The target was the ATP synthase F1 complex delta/epsilon subunit N-terminal domain-containing protein from Candidatus Amesbacteria.

Target sequence: MAKLALQVEVRSRQGLMFEGELFALSSFNKTGPFDVLPTHTNFITMIKDKLTLRRQDGRTEEINVADGVMMVEGNKVKVFLGITKT

Starting antibody Fv, each chain numbered sequentially: VH: QVQLVQSGAEVKKPGASVKVSCKASGYTITSDEINWVRQAPGQGLEWMGWINPYSGTTNYAQKVQGRVTMTADTSTSTAYMDLRSLRSDDTAVYYCARIPSSLGPVGVFALDVWGQGTTVTVSS VL: DIVMTQTPLSLSVTPGQPASISCKSSQSLEDFFGFISLYWYLQKPGQPPQLLIYEVSNRASGVPDRFSGSGSGTDFTLKISRVEAEDVGIYYCMQKVDFRLTFGQGTKVEIK

Folding the sequences together gives this model.
């Protein structure tokens, strides 16, 4: 039986930084730190500071975030970093 | 040198099943998606699905849903595609191909490395 | 699933002349952020497919600059500015929306 997973895209103005399966994502918004796990809860949030990619094998990878937007739809997550034009 | 090496040609009768292997060489199948694409004689490419080797998560094309099982063994860096209840229109060359999952400033997340293909012939 | 339709299905081109291949999708391939997961592959005779163009217009490593891709929405084009003998084969467009893939029917390019 396959484990639940997020299907994730992370983009910047330069292009696609990551595409694939993750166990979870962690980041920060106005109210503080938060995690995204495989669920069917839909939401959109602005993100800042850091995005942590948590792979199924336990490895983590981090991206520094000035500003971004995260969209969650079921088990699918799309992230765009660098939403403000400077 | 990154390669995907597939098992040899198969001849099967209708109703049988076939299991094709796809072994990674020159790198370890980590969390790359391994896709399966087939091509019937004189026809175009048809995507069959993918597997994530670590999680076992699969995504199958609608046309083969219910007849296909994709598996992987990360200890041998090998992916498998098992197609059951074979019909004559399953005669095709079957390819495995990967989509990389590495993080970087800019990546190419496309079918970039393909196996050599495995011919499966289904005849009565 | 999204249907990808290529025209023409066959091209016969005098060496050194341009070629143009159209690919249309049954729905827009643009995501919320305006990015498009549209790809071009070449399958040379007796070989597996190889990536030419990723994300509409970016050439894969080692692909000559005579190949260019363009388009948006549902309409995409691959152009070869000067066809050479090594360009013979079948060209496929492919979409990858929501982690599912669909190929066009293919366009066979020959030298004549």
């Amino acid at each position: 039986m396959a484990k639940l997973a997020l299907q994730v895209e992370v983009r910047s103005r330069q292009g696609l930084m990551f595409e694939g399966e993750l166990f979870a994502l962690s980041s920060f918004n106005k109210t503080g730190p938060f995690d995204v796990l495989p669920t069917h809860t839909n939401f959109i949030t602005m993100i800042k500071d850091k995005l942590t990619l948590r792979r199924q094998d336990g490895r983590t990878e981090e991206i520094n975030v000035a500003d971004g937007v995260m969209m969650v739809e079921g088990n699918k997550v799309k992230v765009f970093l660098g939403i403000t034009k400077t | 040198q990154v390669q995907l090496v597939q098992s040899g040609a198969e001849v099967k009768k209708p109703g049988a099943s076939v299991k094709v292997s796809c072994k990674a060489s020159g790198y370890t199948i980590t969390s790359d998606e391994i896709n399966w694409v087939r091509q019937a004689p004189g026809q175009g490419l048809e995507w069959m699905g993918w597997i994530n080797p670590y999680s076992g998560t699969t995504n199958y094309a609608q046309k083969v849903q219910g007849r296909v099982t994709m598996t992987a063994d990360t200890s041998t860096s090998t992916a498998y595609m098992d197609l059951r209840s074979l019909r004559s229109d399953d005669t095709a060359v079957y390819y495995c191909a990967r989509i990389p999952s590495s993080l970087g400033p800019v990546g190419v997340f496309a079918l970039d490395v393909w196996g050599q293909g495995t011919t499966v012939t289904v005849s009565s | 699933d999204i249907v990808m339709t290529q025209t023409p299905l066959s091209l016969s081109v005098t060496p050194g002349q341009p070629a143009s291949i159209s690919c249309k999708s049954s729905q827009s391939l643009e995501d919320f952020f305006g990015f498009i997961s549209l790809y071009w592959y070449l399958q040379k005779p007796g070989q597996p497919p190889q990536l030419l163009i990723y994300e509409v217009s970016n050439r894969a490593s080692g692909v000559p600059d005579r190949f260019s891709g363009s388009g948006s929405g549902t309409d995409f084009t691959l152009k070869i500015s000067r066809v050479e003998a090594e360009d013979v084969g079948i060209y496929y467009c492919m979409q990858k929306v929501d982690f599912r893939l669909t190929f066009g029917q293919g366009t066979k390019v020959e030298i004549k």

Every structure and binding effect described here was computed, not measured.

We began with light F35I/S37D, in CDR-L1. Phe35 had packed against the target's Arg11 and Phe80, while Ser37 grazed Arg11. The pair was predicted to reduce affinity, so we kept the starting design. No reliable pose emerged, though isoleucine may have been a poor substitute for a flat ring against those side chains.

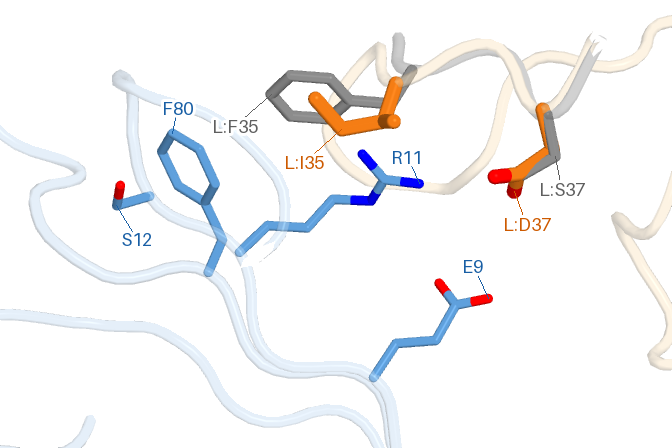
Light F35I/S37D laid onto the earlier pose near target Arg11 and Phe80, with old side chains gray, new ones orange and target residues blue. The close-ups each come from a single predicted structure, whose polar contacts are dashed; the discussion ignores those that don't recur across predictions.

Next came heavy P105K/V106S, in CDR-H3. Pro105 had brushed target Ser12, Gln14, Leu16 and Met17, and Val106 rested on Gln14. When we introduced these swaps, we saw much looser predicted binding. The pose was uncertain, but losing proline could have relaxed a loop that hydrogen-bonded to the target's backbone.

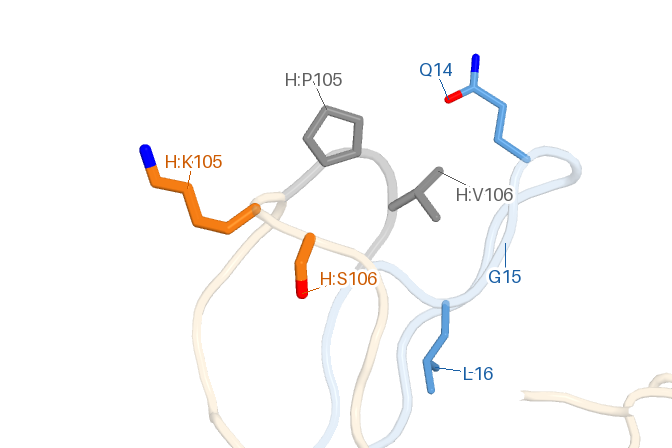
Heavy P105K/V106S laid onto the earlier pose beside target Gln14, Gly15 and Leu16.

Heavy P105E/light D31N replaced the same proline along with an aspartate that formed a salt bridge to target Arg11 while lying near the like-charged Glu9. According to the prediction, this made the binder far worse at holding the target. Without a dependable pose, we could only suspect the lost proline, the lost salt bridge, or both.

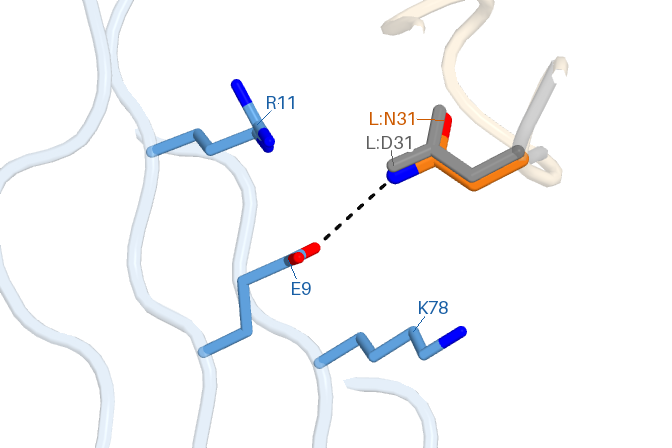
Light D31N with target Glu9, Arg11 and Lys78.

In heavy N52W/light F35Y, the old asparagine had lain against target Glu21 in CDR-H2, and the phenylalanine against Arg11 and Phe80. These substitutions sharply reduced predicted affinity. The model settled on no convincing arrangement; both swaps added bulk, so crowding was one possibility.

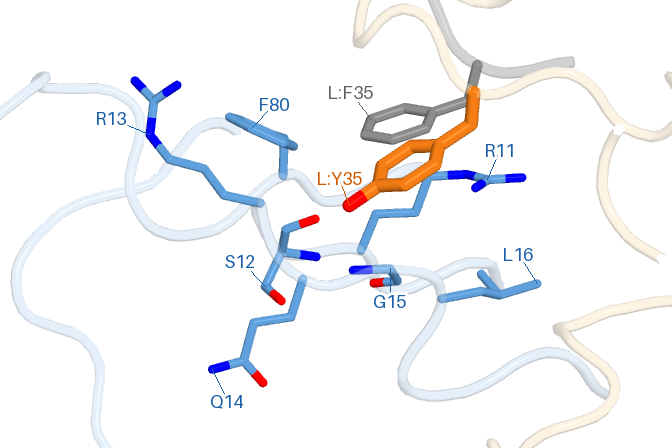
Light F35Y laid onto the earlier pose near target Arg11 through Leu16 and Phe80.

We then tried heavy E33Y/light F33L. Heavy Glu33, in CDR-H1, had skimmed target Gln7 and Gly20, while light Phe33 covered Val69, Met71, Lys78, Val79 and Phe80. We saw roughly steady predicted binding and retained the starting design. The tyrosine packed on Gly20 and Glu21 and hydrogen-bonded to the latter's backbone, but the leucine kept only Phe80. A gain may have offset a loss.

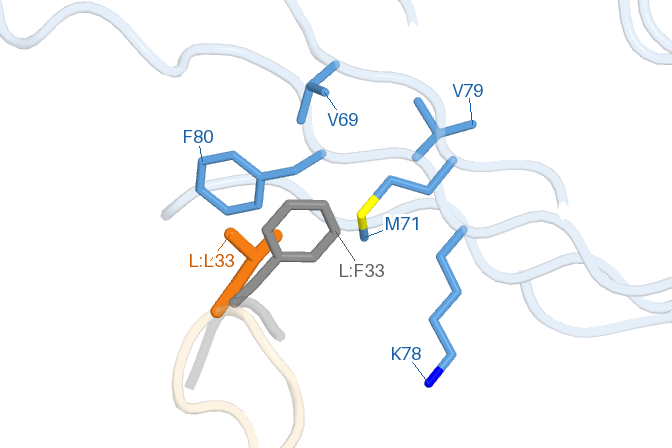
Light F33L with target Val69, Met71, Lys78, Val79 and Phe80.

Heavy L103Y/light F33M changed that phenylalanine again, plus a CDR-H3 leucine nestled among target Met17, Phe18, Glu61 and Ile63. The prediction left the binder much worse at holding on. No trustworthy pose resulted, though disturbing both largely hydrophobic patches at once was a plausible cause.

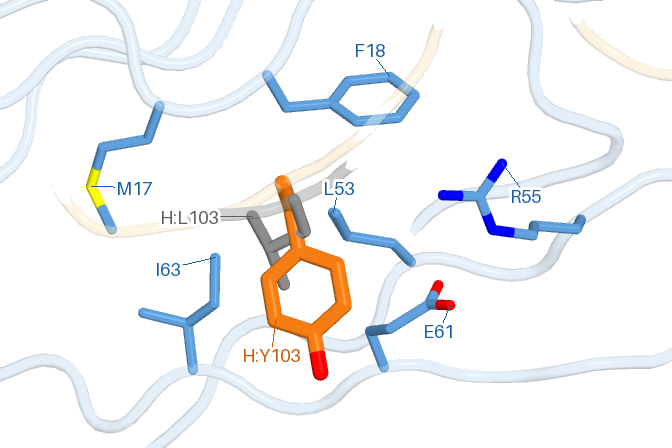
Heavy L103Y with target Met17, Phe18, Glu61, Ile63 and their neighbors.

In heavy S55A/S102T, Ser55 had hydrogen-bonded to target Glu21 and touched Gln56, while Ser102 lay lightly against Met17, Phe18 and Arg55. The pair enhanced predicted affinity and became the working design. Ala55 still met Gln56, and Thr102 remained peripheral. Glu21 lost the serine's bond but gained one from heavy Asn52, plus packing from heavy Trp50. That rearrangement may have helped, though neither swap could be credited alone.

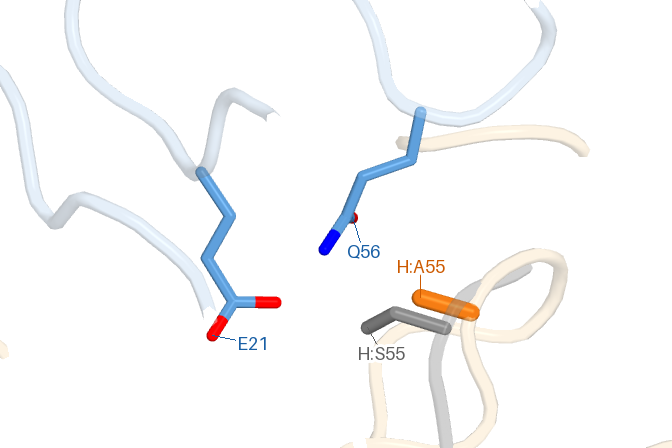
Heavy S55A with target Glu21 and Gln56.

Heavy E33R/light I36T altered residues that had no stable target contact in the working design. On introducing them, we saw much tighter predicted binding, and this became the new working design. Heavy Arg33 packed against target Glu19 and formed a salt bridge with it, while light Thr36 stayed out of contact. Light Asp31 switched its salt bridge from target Lys78 to Arg11, and light Asp98 picked up Lys78. Turning an acid into a base beside Glu19 seemed the likeliest explanation, although it was never tested alone.

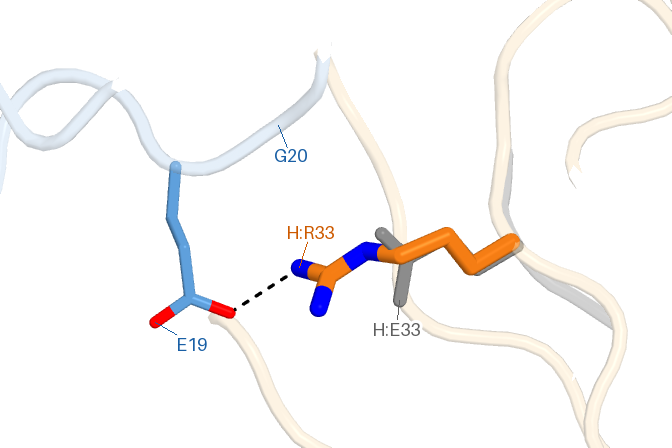
Heavy E33R with target Glu19 and Gly20.

Heavy P105Q/F109W returned to CDR-H3, where the proline had grazed target Ser12, Gln14 and Met17, and Phe109 lay along Leu16 through Glu19. By the prediction, the binder held the target far less well. Trp109 kept that packing and added a hydrogen bond to Leu16's backbone, and Gln105 made only glancing contact. However, heavy Gly104 lost its backbone bond to Met17, suggesting that the loop had slipped.

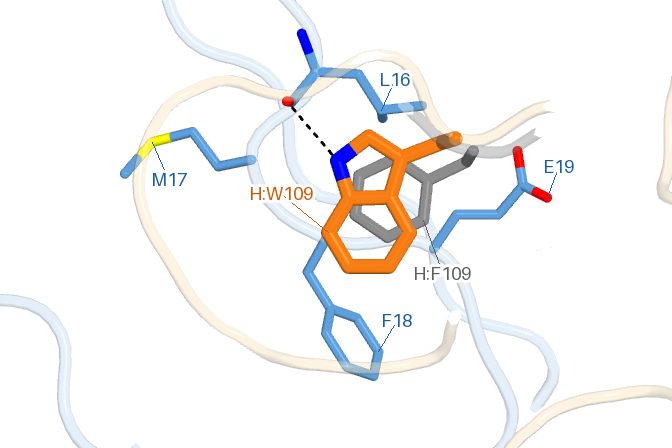
Heavy F109W with target Leu16, Met17, Phe18 and Glu19.

Heavy T102W/L103N replaced the peripheral threonine and the leucine seated on target Met17, Phe18, Glu61 and Ile63. Predicted affinity fell steeply. Trp102 took over much of the leucine's site and reached Leu53, while Asn103 scarcely met Met17. Backbone bonds from heavy Ser101 to target Arg55 and heavy Gly104 to Met17 vanished, so the site was apparently filled at the expense of loop geometry.

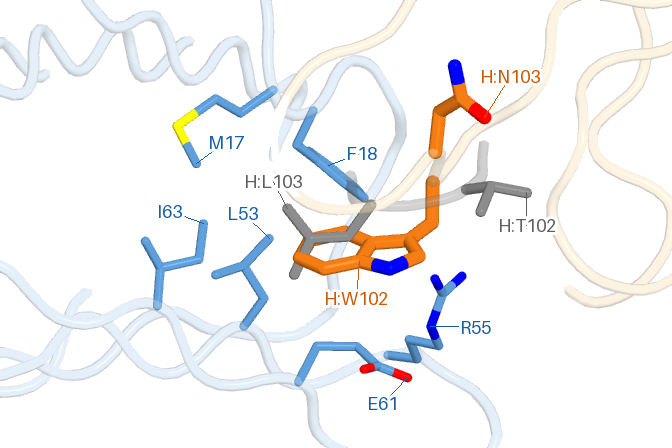
Heavy T102W/L103N with target Met17, Phe18, Leu53, Arg55, Glu61 and Ile63.

With heavy Y54N/V106S, we replaced a CDR-H2 tyrosine resting on target Gln56 and Asp57, and the valine on Gln14. We saw essentially steady predicted binding and left the working design unchanged. Asn54 just brushed Asp57, while Ser106 hydrogen-bonded to Gln14's backbone, perhaps compensating. This tolerance cast more suspicion on the proline swap in the earlier P105K/V106S design.

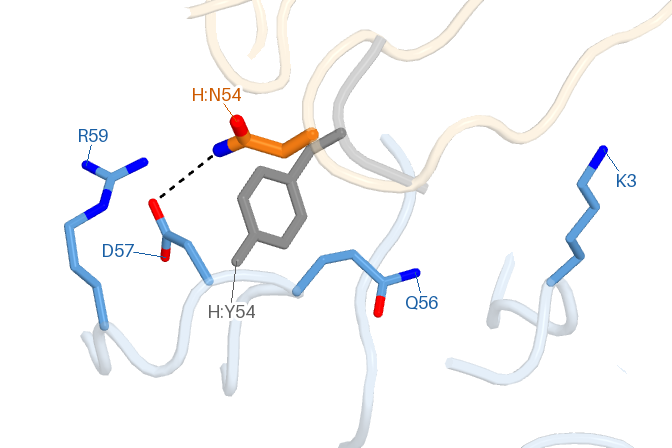
Heavy Y54N with target Lys3, Gln56, Asp57 and Arg59.

In heavy A55Y/F109R, the alanine had been at the fringe of target Ala2, Lys3 and Gln56, and the phenylalanine along Leu16 through Glu19. The prediction made this binder far worse at holding the target. Tyr55 reached widely, to Lys3, Ala5, Glu21, Phe23 and Gln56. Arg109 kept Leu16 and bonded to Met17's backbone, but gave up Phe18 and Glu19. New contacts at the edge probably could not repay lost central packing.

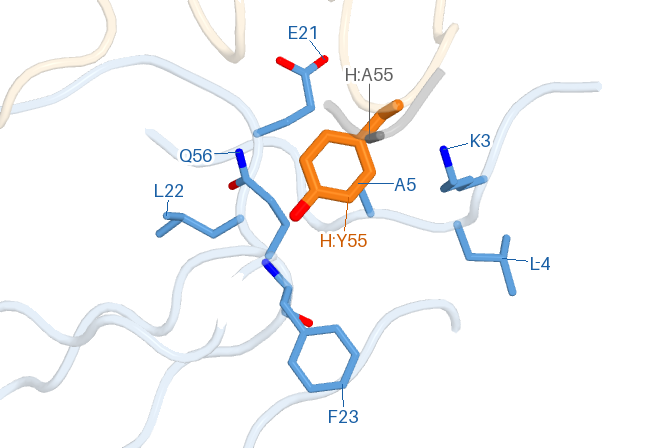
Heavy A55Y with target Lys3, Ala5, Glu21, Phe23, Gln56 and their neighbors.

Heavy L103R/F109L changed both hydrophobic residues that had gripped target Met17 and Phe18. The substitutions greatly reduced predicted affinity. Leu109 retained Leu16, Phe18 and Glu19, but Arg103 left its site and only skimmed Gln14, Leu16 and Met17. The backbone bonds to Arg55 and Met17 disappeared again, despite a new one to Glu19. The leucine's site may have been too nonpolar for arginine.

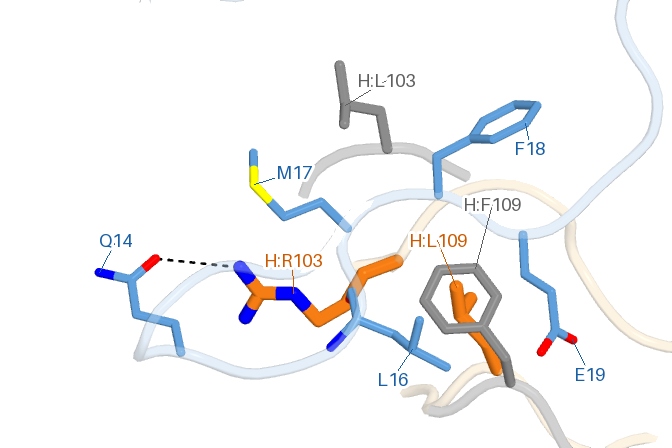
Heavy L103R/F109L, with the old binder laid onto the new pose, near target Gln14 and Leu16 through Glu19.

In heavy I99F/light F99Y, the CDR-H3 isoleucine had grazed target Glu19, while the CDR-L3 phenylalanine covered Gln7, Glu9, Glu19 and Gly20. With these in place, we saw much looser predicted binding. Heavy Phe99 pressed on Glu19, heavy Arg33 lost its packing there, and light Tyr99 kept only Gln7 and Glu19. The added bulk may have crowded Glu19's partners.

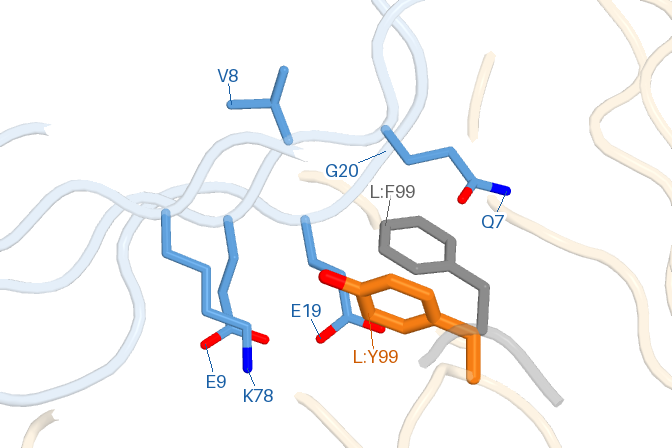
Light F99Y with target Gln7, Glu9, Glu19, Gly20 and nearby residues.

Heavy P100G/light K96N replaced a CDR-H3 proline in slight contact with target Glu19 and a CDR-L3 lysine salt-bridged to it. According to the prediction, the binder's hold became far weaker. No pose was reliable, but a floppier loop and a missing positive charge were both reasonable suspects.

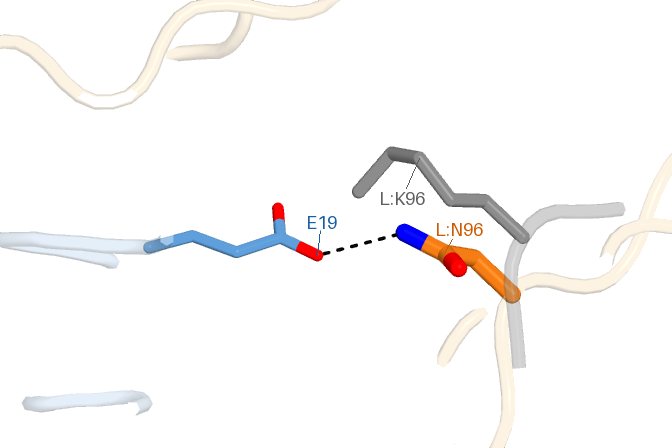
Light K96N with target Glu19.

In heavy G107A/light F99L, the glycine had made a backbone hydrogen bond with target Leu16, and the phenylalanine had spanned Gln7, Glu9, Glu19 and Gly20. The pair reduced predicted affinity. Ala107 preserved the bond, while Leu99, like the tyrosine before it, lost Glu9 and Gly20. Phenylalanine seemed to fit that surface best, though the alanine may also have carried a cost.

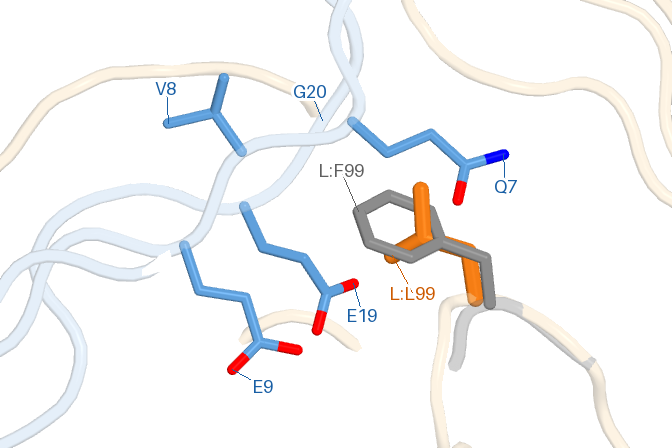
Light F99L with target Gln7, Val8, Glu9, Glu19 and Gly20.

The best design overall carried heavy E33R/S55A/S102T and light I36T. It was predicted to bind far better than the start, with a confidently modelled interface.

Its sequence: VH: QVQLVQSGAEVKKPGASVKVSCKASGYTITSDRINWVRQAPGQGLEWMGWINPYAGTTNYAQKVQGRVTMTADTSTSTAYMDLRSLRSDDTAVYYCARIPSTLGPVGVFALDVWGQGTTVTVSS VL: DIVMTQTPLSLSVTPGQPASISCKSSQSLEDFFGFTSLYWYLQKPGQPPQLLIYEVSNRASGVPDRFSGSGSGTDFTLKISRVEAEDVGIYYCMQKVDFRLTFGQGTKVEIK

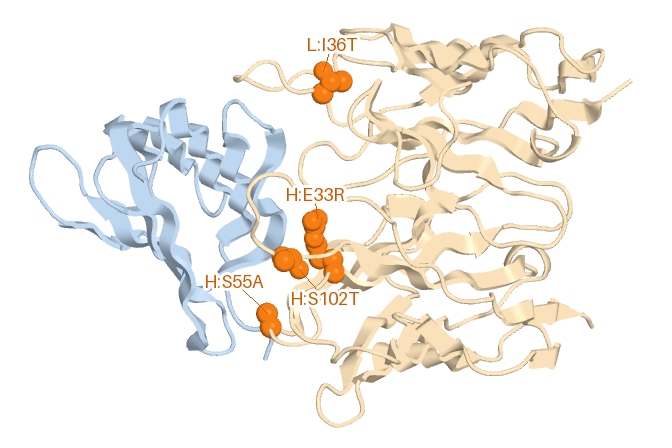
The final complex, with the target pale blue, the binder pale orange and side chains that differ from the start as orange spheres.

So what did this target want? The predictions favored a CDR-H3 held against target Leu16 through Glu19, with leucine at heavy 103, phenylalanine at heavy 109, and backbone bonds from heavy 101, 104 and 107. They favored complementary charges: heavy Arg33 and light Lys96 at target Glu19, light Asp31 and Glu55 at Arg11, and light Asp98 at Lys76 and Lys78. Heavy Asn52 and Thr57 supplied hydrogen bonds to target Glu21, and light phenylalanines 33, 35 and 99 supplied broad, flat packing. Heavy 54 and 106 appeared more forgiving.

With the caution that swaps always came in pairs, the predictions argued against replacing heavy prolines 100 and 105, putting polar residues at heavy 103, crowding target Glu19, or trading the backbone bond to target Met17 for extra side-chain contacts.